The target was a bacterial 4Fe-4S binding protein, or possibly a single domain of one. Its site combined helical surfaces with cysteine-bearing loops, and the binder set against it was a helical minibinder of 69 residues.

The target sequence was: MNTDAKGPQGVPKKPKRKDSSAGRGESKDQSSRIVVNRDWCKGCGICVEFCPRKVLELDREEKAVVKHPDQCDRCGICRLRCPDLAIELK

The starting binder was: DELKDLIYVLNEVVDYVKKKGVKEKKKDKWKDAIKTWIKKIKKLAKKNKDLKKKADEVIEAAKDVIKKL

On the target, Ile46, Phe50, Leu80 and Pro83 offered nonpolar surface, while Glu49, Glu62 and Arg81 supplied charge. The binder's first helix lay along Leu80, Arg81, Phe50 and Glu49. Its second helix met Pro83 and the loop from Lys42 to Cys44, and paired its lysines with Glu62. All structures here were modeled, and every statement about binding is a prediction drawn from those models, not a measurement. Each round edited the running best, initially the starting binder.

The first round, p.Glu12Ser/p.Tyr16Leu, left predicted binding about the same. Both positions still touched target Phe50, but the salt bridge to target Arg81 became a hydrogen bond, and the tyrosine's hydrogen bond to target Glu49 disappeared. A new salt bridge from binder Lys20 to Glu49 may have compensated. The edits were not kept.

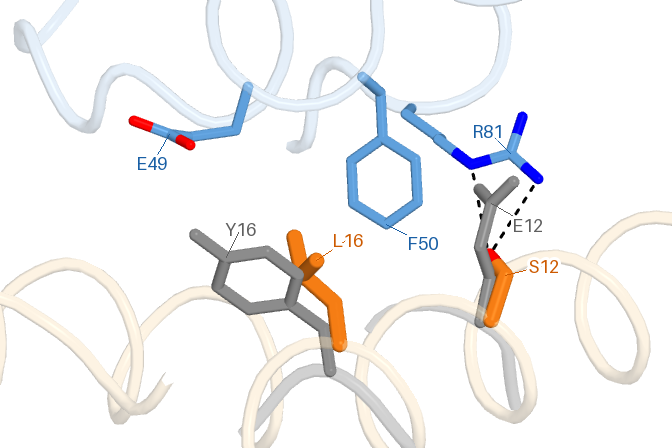
The edits p.Glu12Ser/p.Tyr16Leu are shown with old side chains in gray, new ones in orange, and target Glu49, Phe50 and Arg81 in blue. Each close-up shows one of several predicted models, with close polar atoms joined by dashes; the text follows the consensus of the predictions, so the two can differ.

In round two, p.Tyr8Ile/p.Trp37His/p.Lys68Leu was predicted to bind more tightly and became the running best. Binder His37 gave up tryptophan's contact with target Ile46, but stayed against Arg81 and Pro83 and added a hydrogen bond to the Arg81 backbone. Binder Val9 lost contact with target Leu80. Since positions 8 and 68 had no lasting target contact, the new hydrogen bond was the likeliest cause, although no variant isolated it.

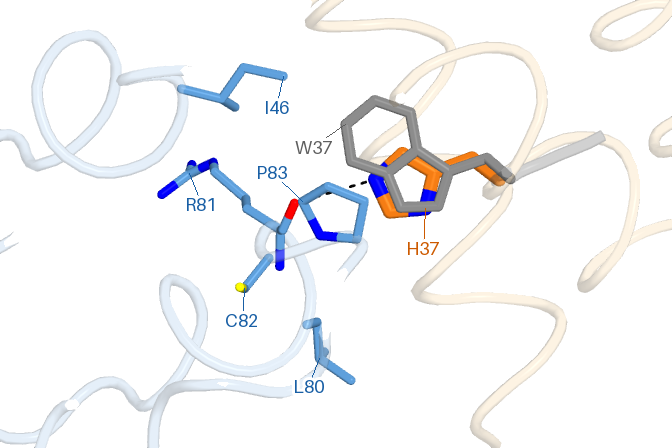
The edit p.Trp37His is shown among target Ile46, Leu80, Arg81, Cys82 and Pro83.

Round three, p.Tyr16Lys/p.His37Trp/p.Lys54Glu, was computed to be strongly unfavorable and was discarded. The restored tryptophan regained target Ile46 but forfeited the backbone hydrogen bond. Binder Lys16 formed a salt bridge with target Glu49, while position 54 remained off the interface. The result fitted a preference for histidine at 37, though the other edits may have contributed.

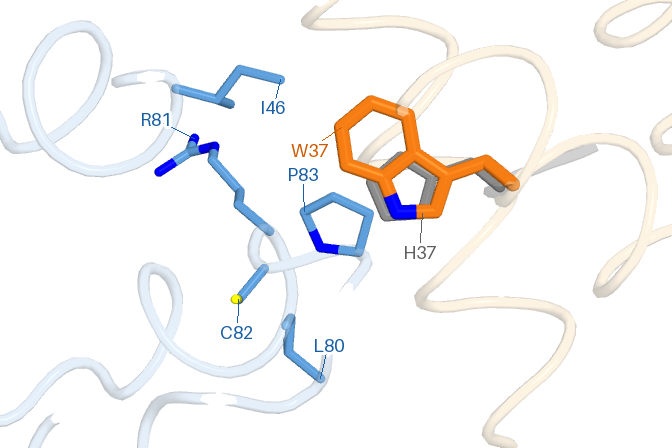
The edit p.His37Trp appears with target Ile46, Leu80, Arg81, Cys82 and Pro83.

The single edit of round four, p.Tyr16His, was predicted to boost binding and was carried forward. Histidine rested against target Glu49 and Phe50 as tyrosine had, but without the hydrogen bond to Glu49. That bond was evidently dispensable. The smaller ring may have fitted more comfortably, but the contacts did not explain the gain.

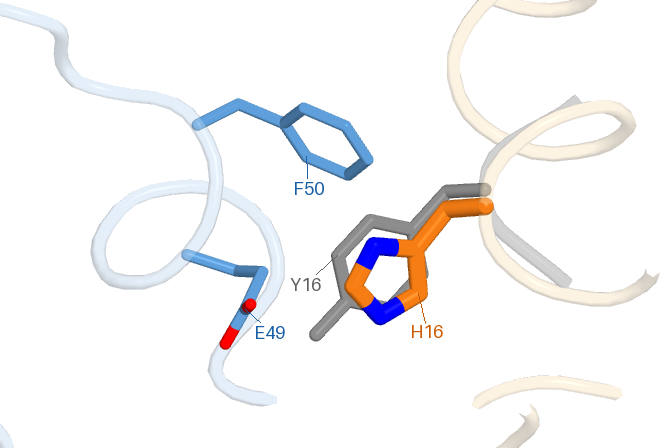
The edit p.Tyr16His is shown beside target Glu49 and Phe50.

With p.Leu6Ile/p.His16Pro/p.Lys40Met, the fifth round's design was predicted to bind far more weakly and was dropped. The replaced residues had touched target Leu80, Glu49 and Phe50 and grazed the loop around Pro83, whereas the variant could not be placed reliably. Proline lacks the amide hydrogen needed for helical hydrogen bonding, so distortion of the first helix was plausible.

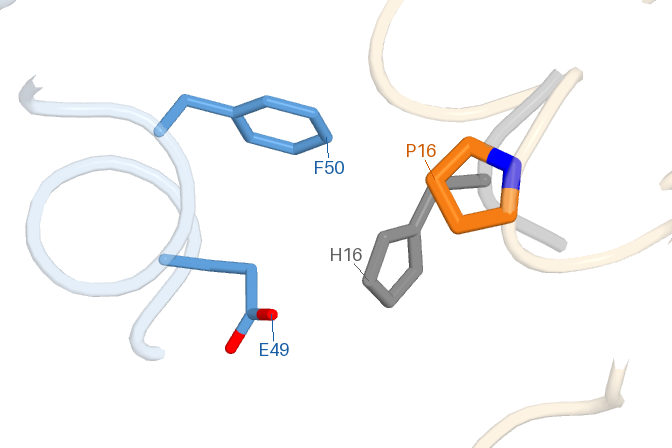
The edit p.His16Pro, overlaid on the earlier design's pose, is shown near target Glu49 and Phe50.

Round six tested p.Lys40Glu, which was predicted to diminish binding and was not retained. Lysine had only brushed target Cys82, Pro83 and Leu85, and glutamate made no persistent contact. Charge may have mattered even at this margin, perhaps because the same target loop carried Asp84.

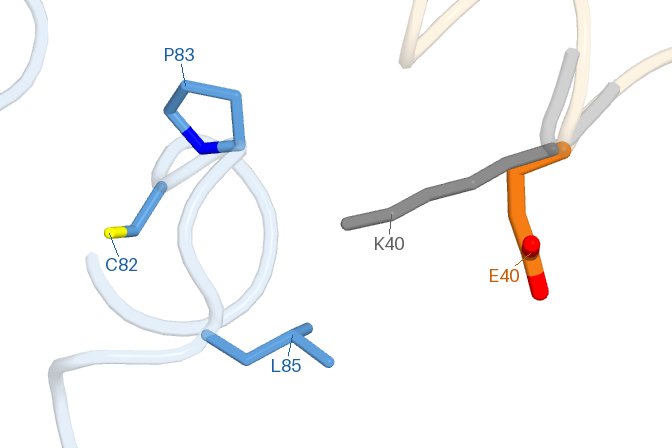
The edit p.Lys40Glu is drawn with target Cys82, Pro83 and Leu85.

The seventh round's variant, p.Leu6Met/p.Glu12Leu/p.Lys29Asp, was predicted to bind far worse and was set aside. No dependable arrangement of the complex emerged. Binder Glu12 had paired with target Arg81, and binder Lys29 with target Glu62 and the Lys42 backbone. Neither replacement could supply those interactions, which probably weakened the hold of both helices.

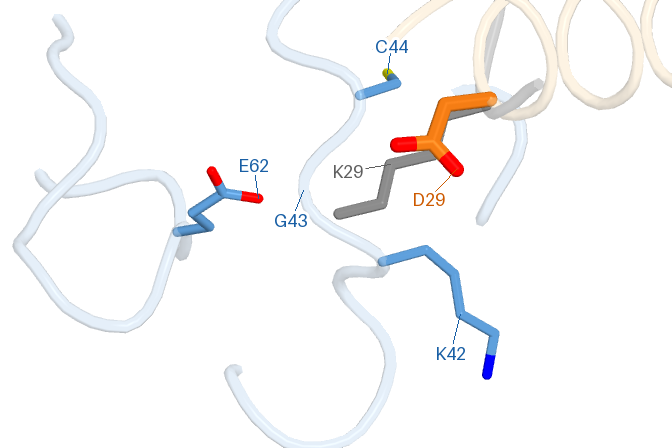
The edit p.Lys29Asp, superimposed on the earlier design's pose, appears with target Lys42, Gly43, Cys44 and Glu62.

In round eight, p.Glu12His/p.Lys25Glu was computed to be highly unfavorable, and the running best stood. The binder's position became uncertain. The original residues had formed salt bridges with target Arg81 and Glu62, respectively, so removing one charge and reversing the other probably spoiled the electrostatic match.

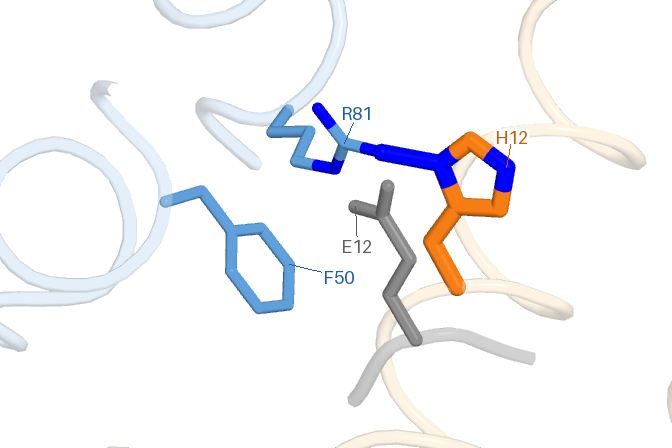
The edit p.Glu12His is shown with target Phe50 and Arg81.

Round nine introduced p.Val14Ala/p.Ala62Gly, which was predicted to diminish binding greatly and was rejected. Neither position engaged the target steadily before or after, so the contacts offered no explanation. Smaller side chains and a flexible glycine in the third helix may have destabilized the binder's own fold.

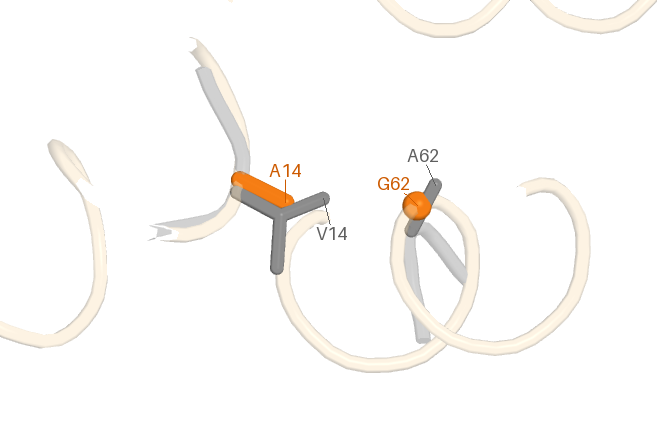
The edits p.Val14Ala/p.Ala62Gly are shown with no target residue near enough to draw.

The design from round ten, p.Lys29Glu/p.Ala33His, was predicted to bind much more weakly and was not kept. Modeling yielded no trustworthy placement. Glutamate would be expected to repel target Glu62, the lysine's former partner, while histidine may have been too bulky where alanine had sat against target Pro83.

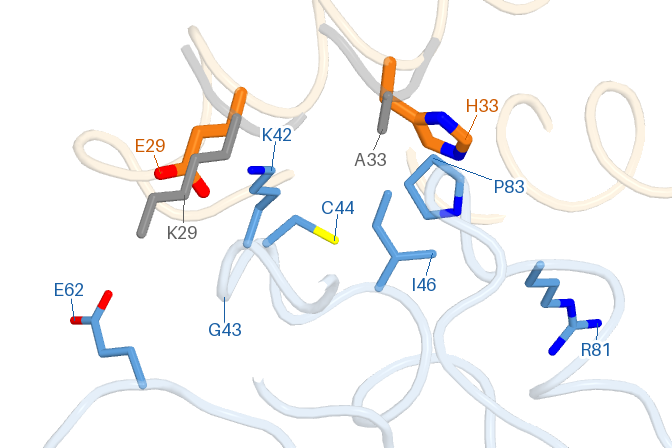
The edits p.Lys29Glu/p.Ala33His appear among target residues including Lys42, Cys44, Glu62 and Pro83.

In the eleventh round, p.Glu2Asp/p.Glu12Gln was computed to be unfavorable and was dropped. The shorter binder Asp2 scarcely reached target Leu80, against which glutamate had rested. Binder Gln12 exchanged the salt bridge with target Arg81 for a hydrogen bond and lost contact with Phe50. Serine had made the same exchange while keeping Phe50, suggesting that lost packing contributed here.

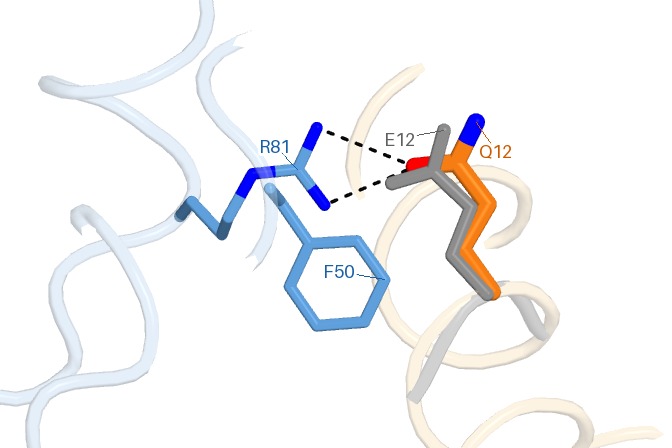
The edit p.Glu12Gln is drawn beside target Phe50 and Arg81.

Round twelve made p.Glu12Trp alone, and the design was predicted to bind far worse, leaving the running best unchanged. Its orientation on the target could not be established. Tryptophan could not replace the salt bridge to target Arg81 and was probably too large for the space beside Phe50.

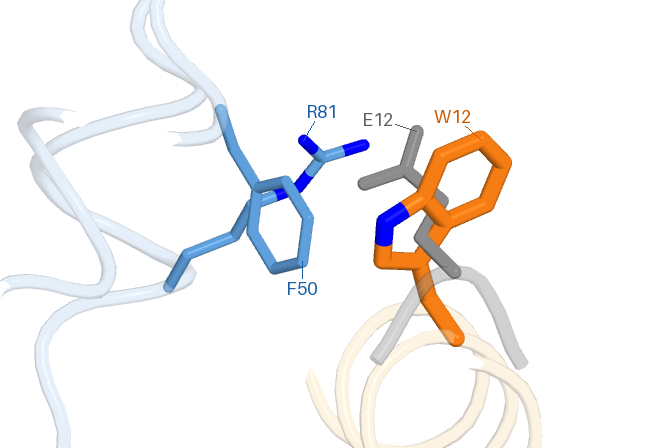
The edit p.Glu12Trp appears alongside target Phe50 and Arg81.

The thirteenth round, p.Lys29His/p.Lys40Tyr, was computed to be strongly unfavorable and was discarded. Binder His29 kept the hydrogen bond to the target's Lys42 backbone and added others to the Cys44 backbone and Asp84. Binder Tyr40 settled against target Leu85, and binder Glu2 paired with target Arg79. However, position 29 lost its salt bridge to target Glu62, and binder His37 its packing against target Arg81. These losses may have outweighed the new contacts.

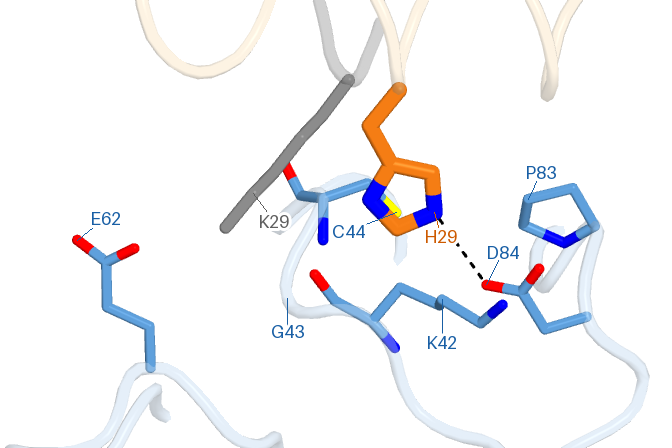
The edit p.Lys29His is shown with target Lys42, Gly43, Cys44, Glu62, Pro83 and Asp84.

In round fourteen, p.Val9Glu/p.Val13Leu/p.His37Ile was predicted to diminish binding sharply and was not adopted. Binder Glu9 lay against target Arg81 without forming a salt bridge, and binder Leu13 reached Ile46 as well as Phe50. Binder Trp30 lost contact with Phe50, possibly crowded out by the leucine. Isoleucine at 37 merely grazed target Pro83 and could not maintain the hydrogen bond to the Arg81 backbone.

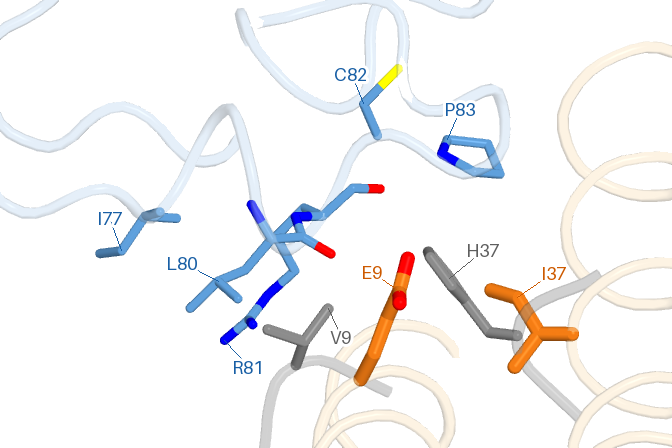
The edits p.Val9Glu/p.His37Ile are drawn with target Ile77, Leu80, Arg81, Cys82 and Pro83.

Round fifteen gave p.Glu2His/p.Asp5Glu/p.Lys25Arg, which was predicted to bind far more weakly and was set aside. Binder Arg25 preserved the salt bridge to target Glu62, and binder Lys40 gained a hydrogen bond to the target's Pro83 backbone. Yet positions 2 and 5 largely withdrew from target Leu80, and binder Trp30 parted from target Phe50. Poorer coverage of these nonpolar residues was a plausible cause.

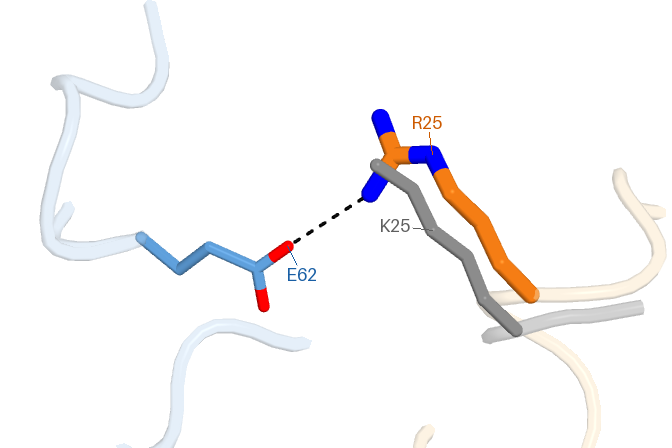
The edit p.Lys25Arg is shown beside target Glu62.

In round sixteen, p.Asp5Leu/p.Lys40Arg was predicted to bind better and became the running best. Binder Leu5 met target Leu80 as aspartate had, but offered it a hydrophobic partner. Binder Arg40 kept the positive charge and stayed peripheral, lightly touching target Leu80, Cys82 and Leu85. The leucine was an attractive explanation, but neither edit was tested alone.

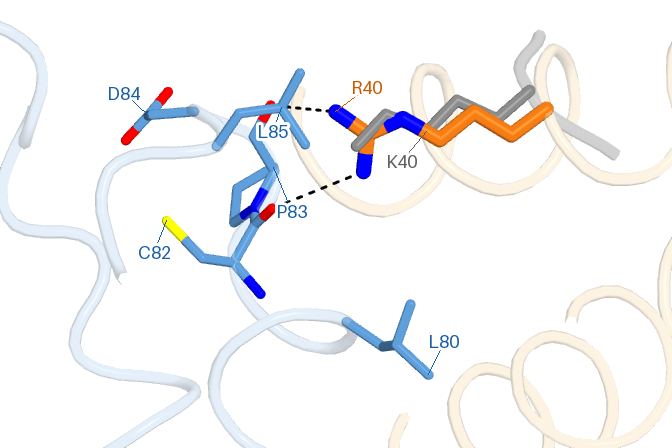
The edit p.Lys40Arg appears with target Leu80, Cys82, Pro83, Asp84 and Leu85.

The best design overall thus carried p.Asp5Leu/p.Tyr8Ile/p.Tyr16His/p.Trp37His/p.Lys40Arg/p.Lys68Leu. It was predicted to bind far better than the starting binder, through a confidently modeled interface.

Its sequence was: DELKLLIIVLNEVVDHVKKKGVKEKKKDKWKDAIKTHIKRIKKLAKKNKDLKKKADEVIEAAKDVIKLL

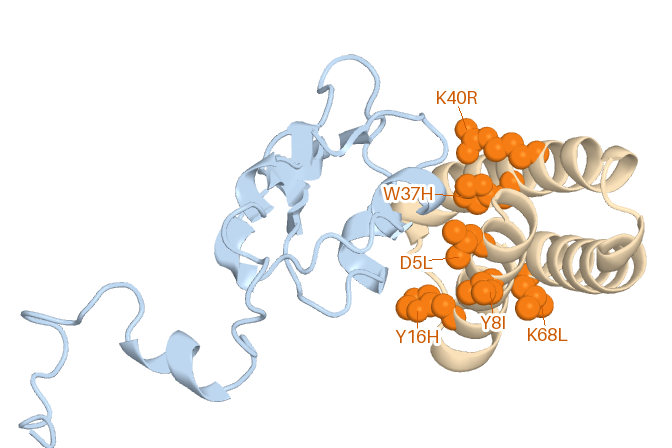
The final complex is shown with the target in pale blue, the binder in pale orange, and side chains differing from the start as orange spheres.

Taken together, the predictions favored a binder that covered the target's nonpolar patches and matched the charges beside them. On the first helix, this meant Glu2 and a hydrophobic Leu5 against target Leu80, and compact valines at 9 and 13. It also meant a glutamate at 12, reaching both target Phe50 and Arg81, and histidine in preference to tyrosine at 16. On the second helix, the favored design had lysines at 25, 26 and 29 facing target Glu62, and Trp30 spanning target Ile46 and Phe50. Its small Ala33 and Thr36 covered target Pro83, its His37 hydrogen-bonded to the target's Arg81 backbone, and position 40 remained positive.

Single edits argued most directly against a bulky residue at 12 and an acidic one at 40. Combined edits argued, less specifically, against acids facing target Glu62, replacing binder Lys29 or His37, placing proline in the first helix, and shrinking side chains that might support the fold.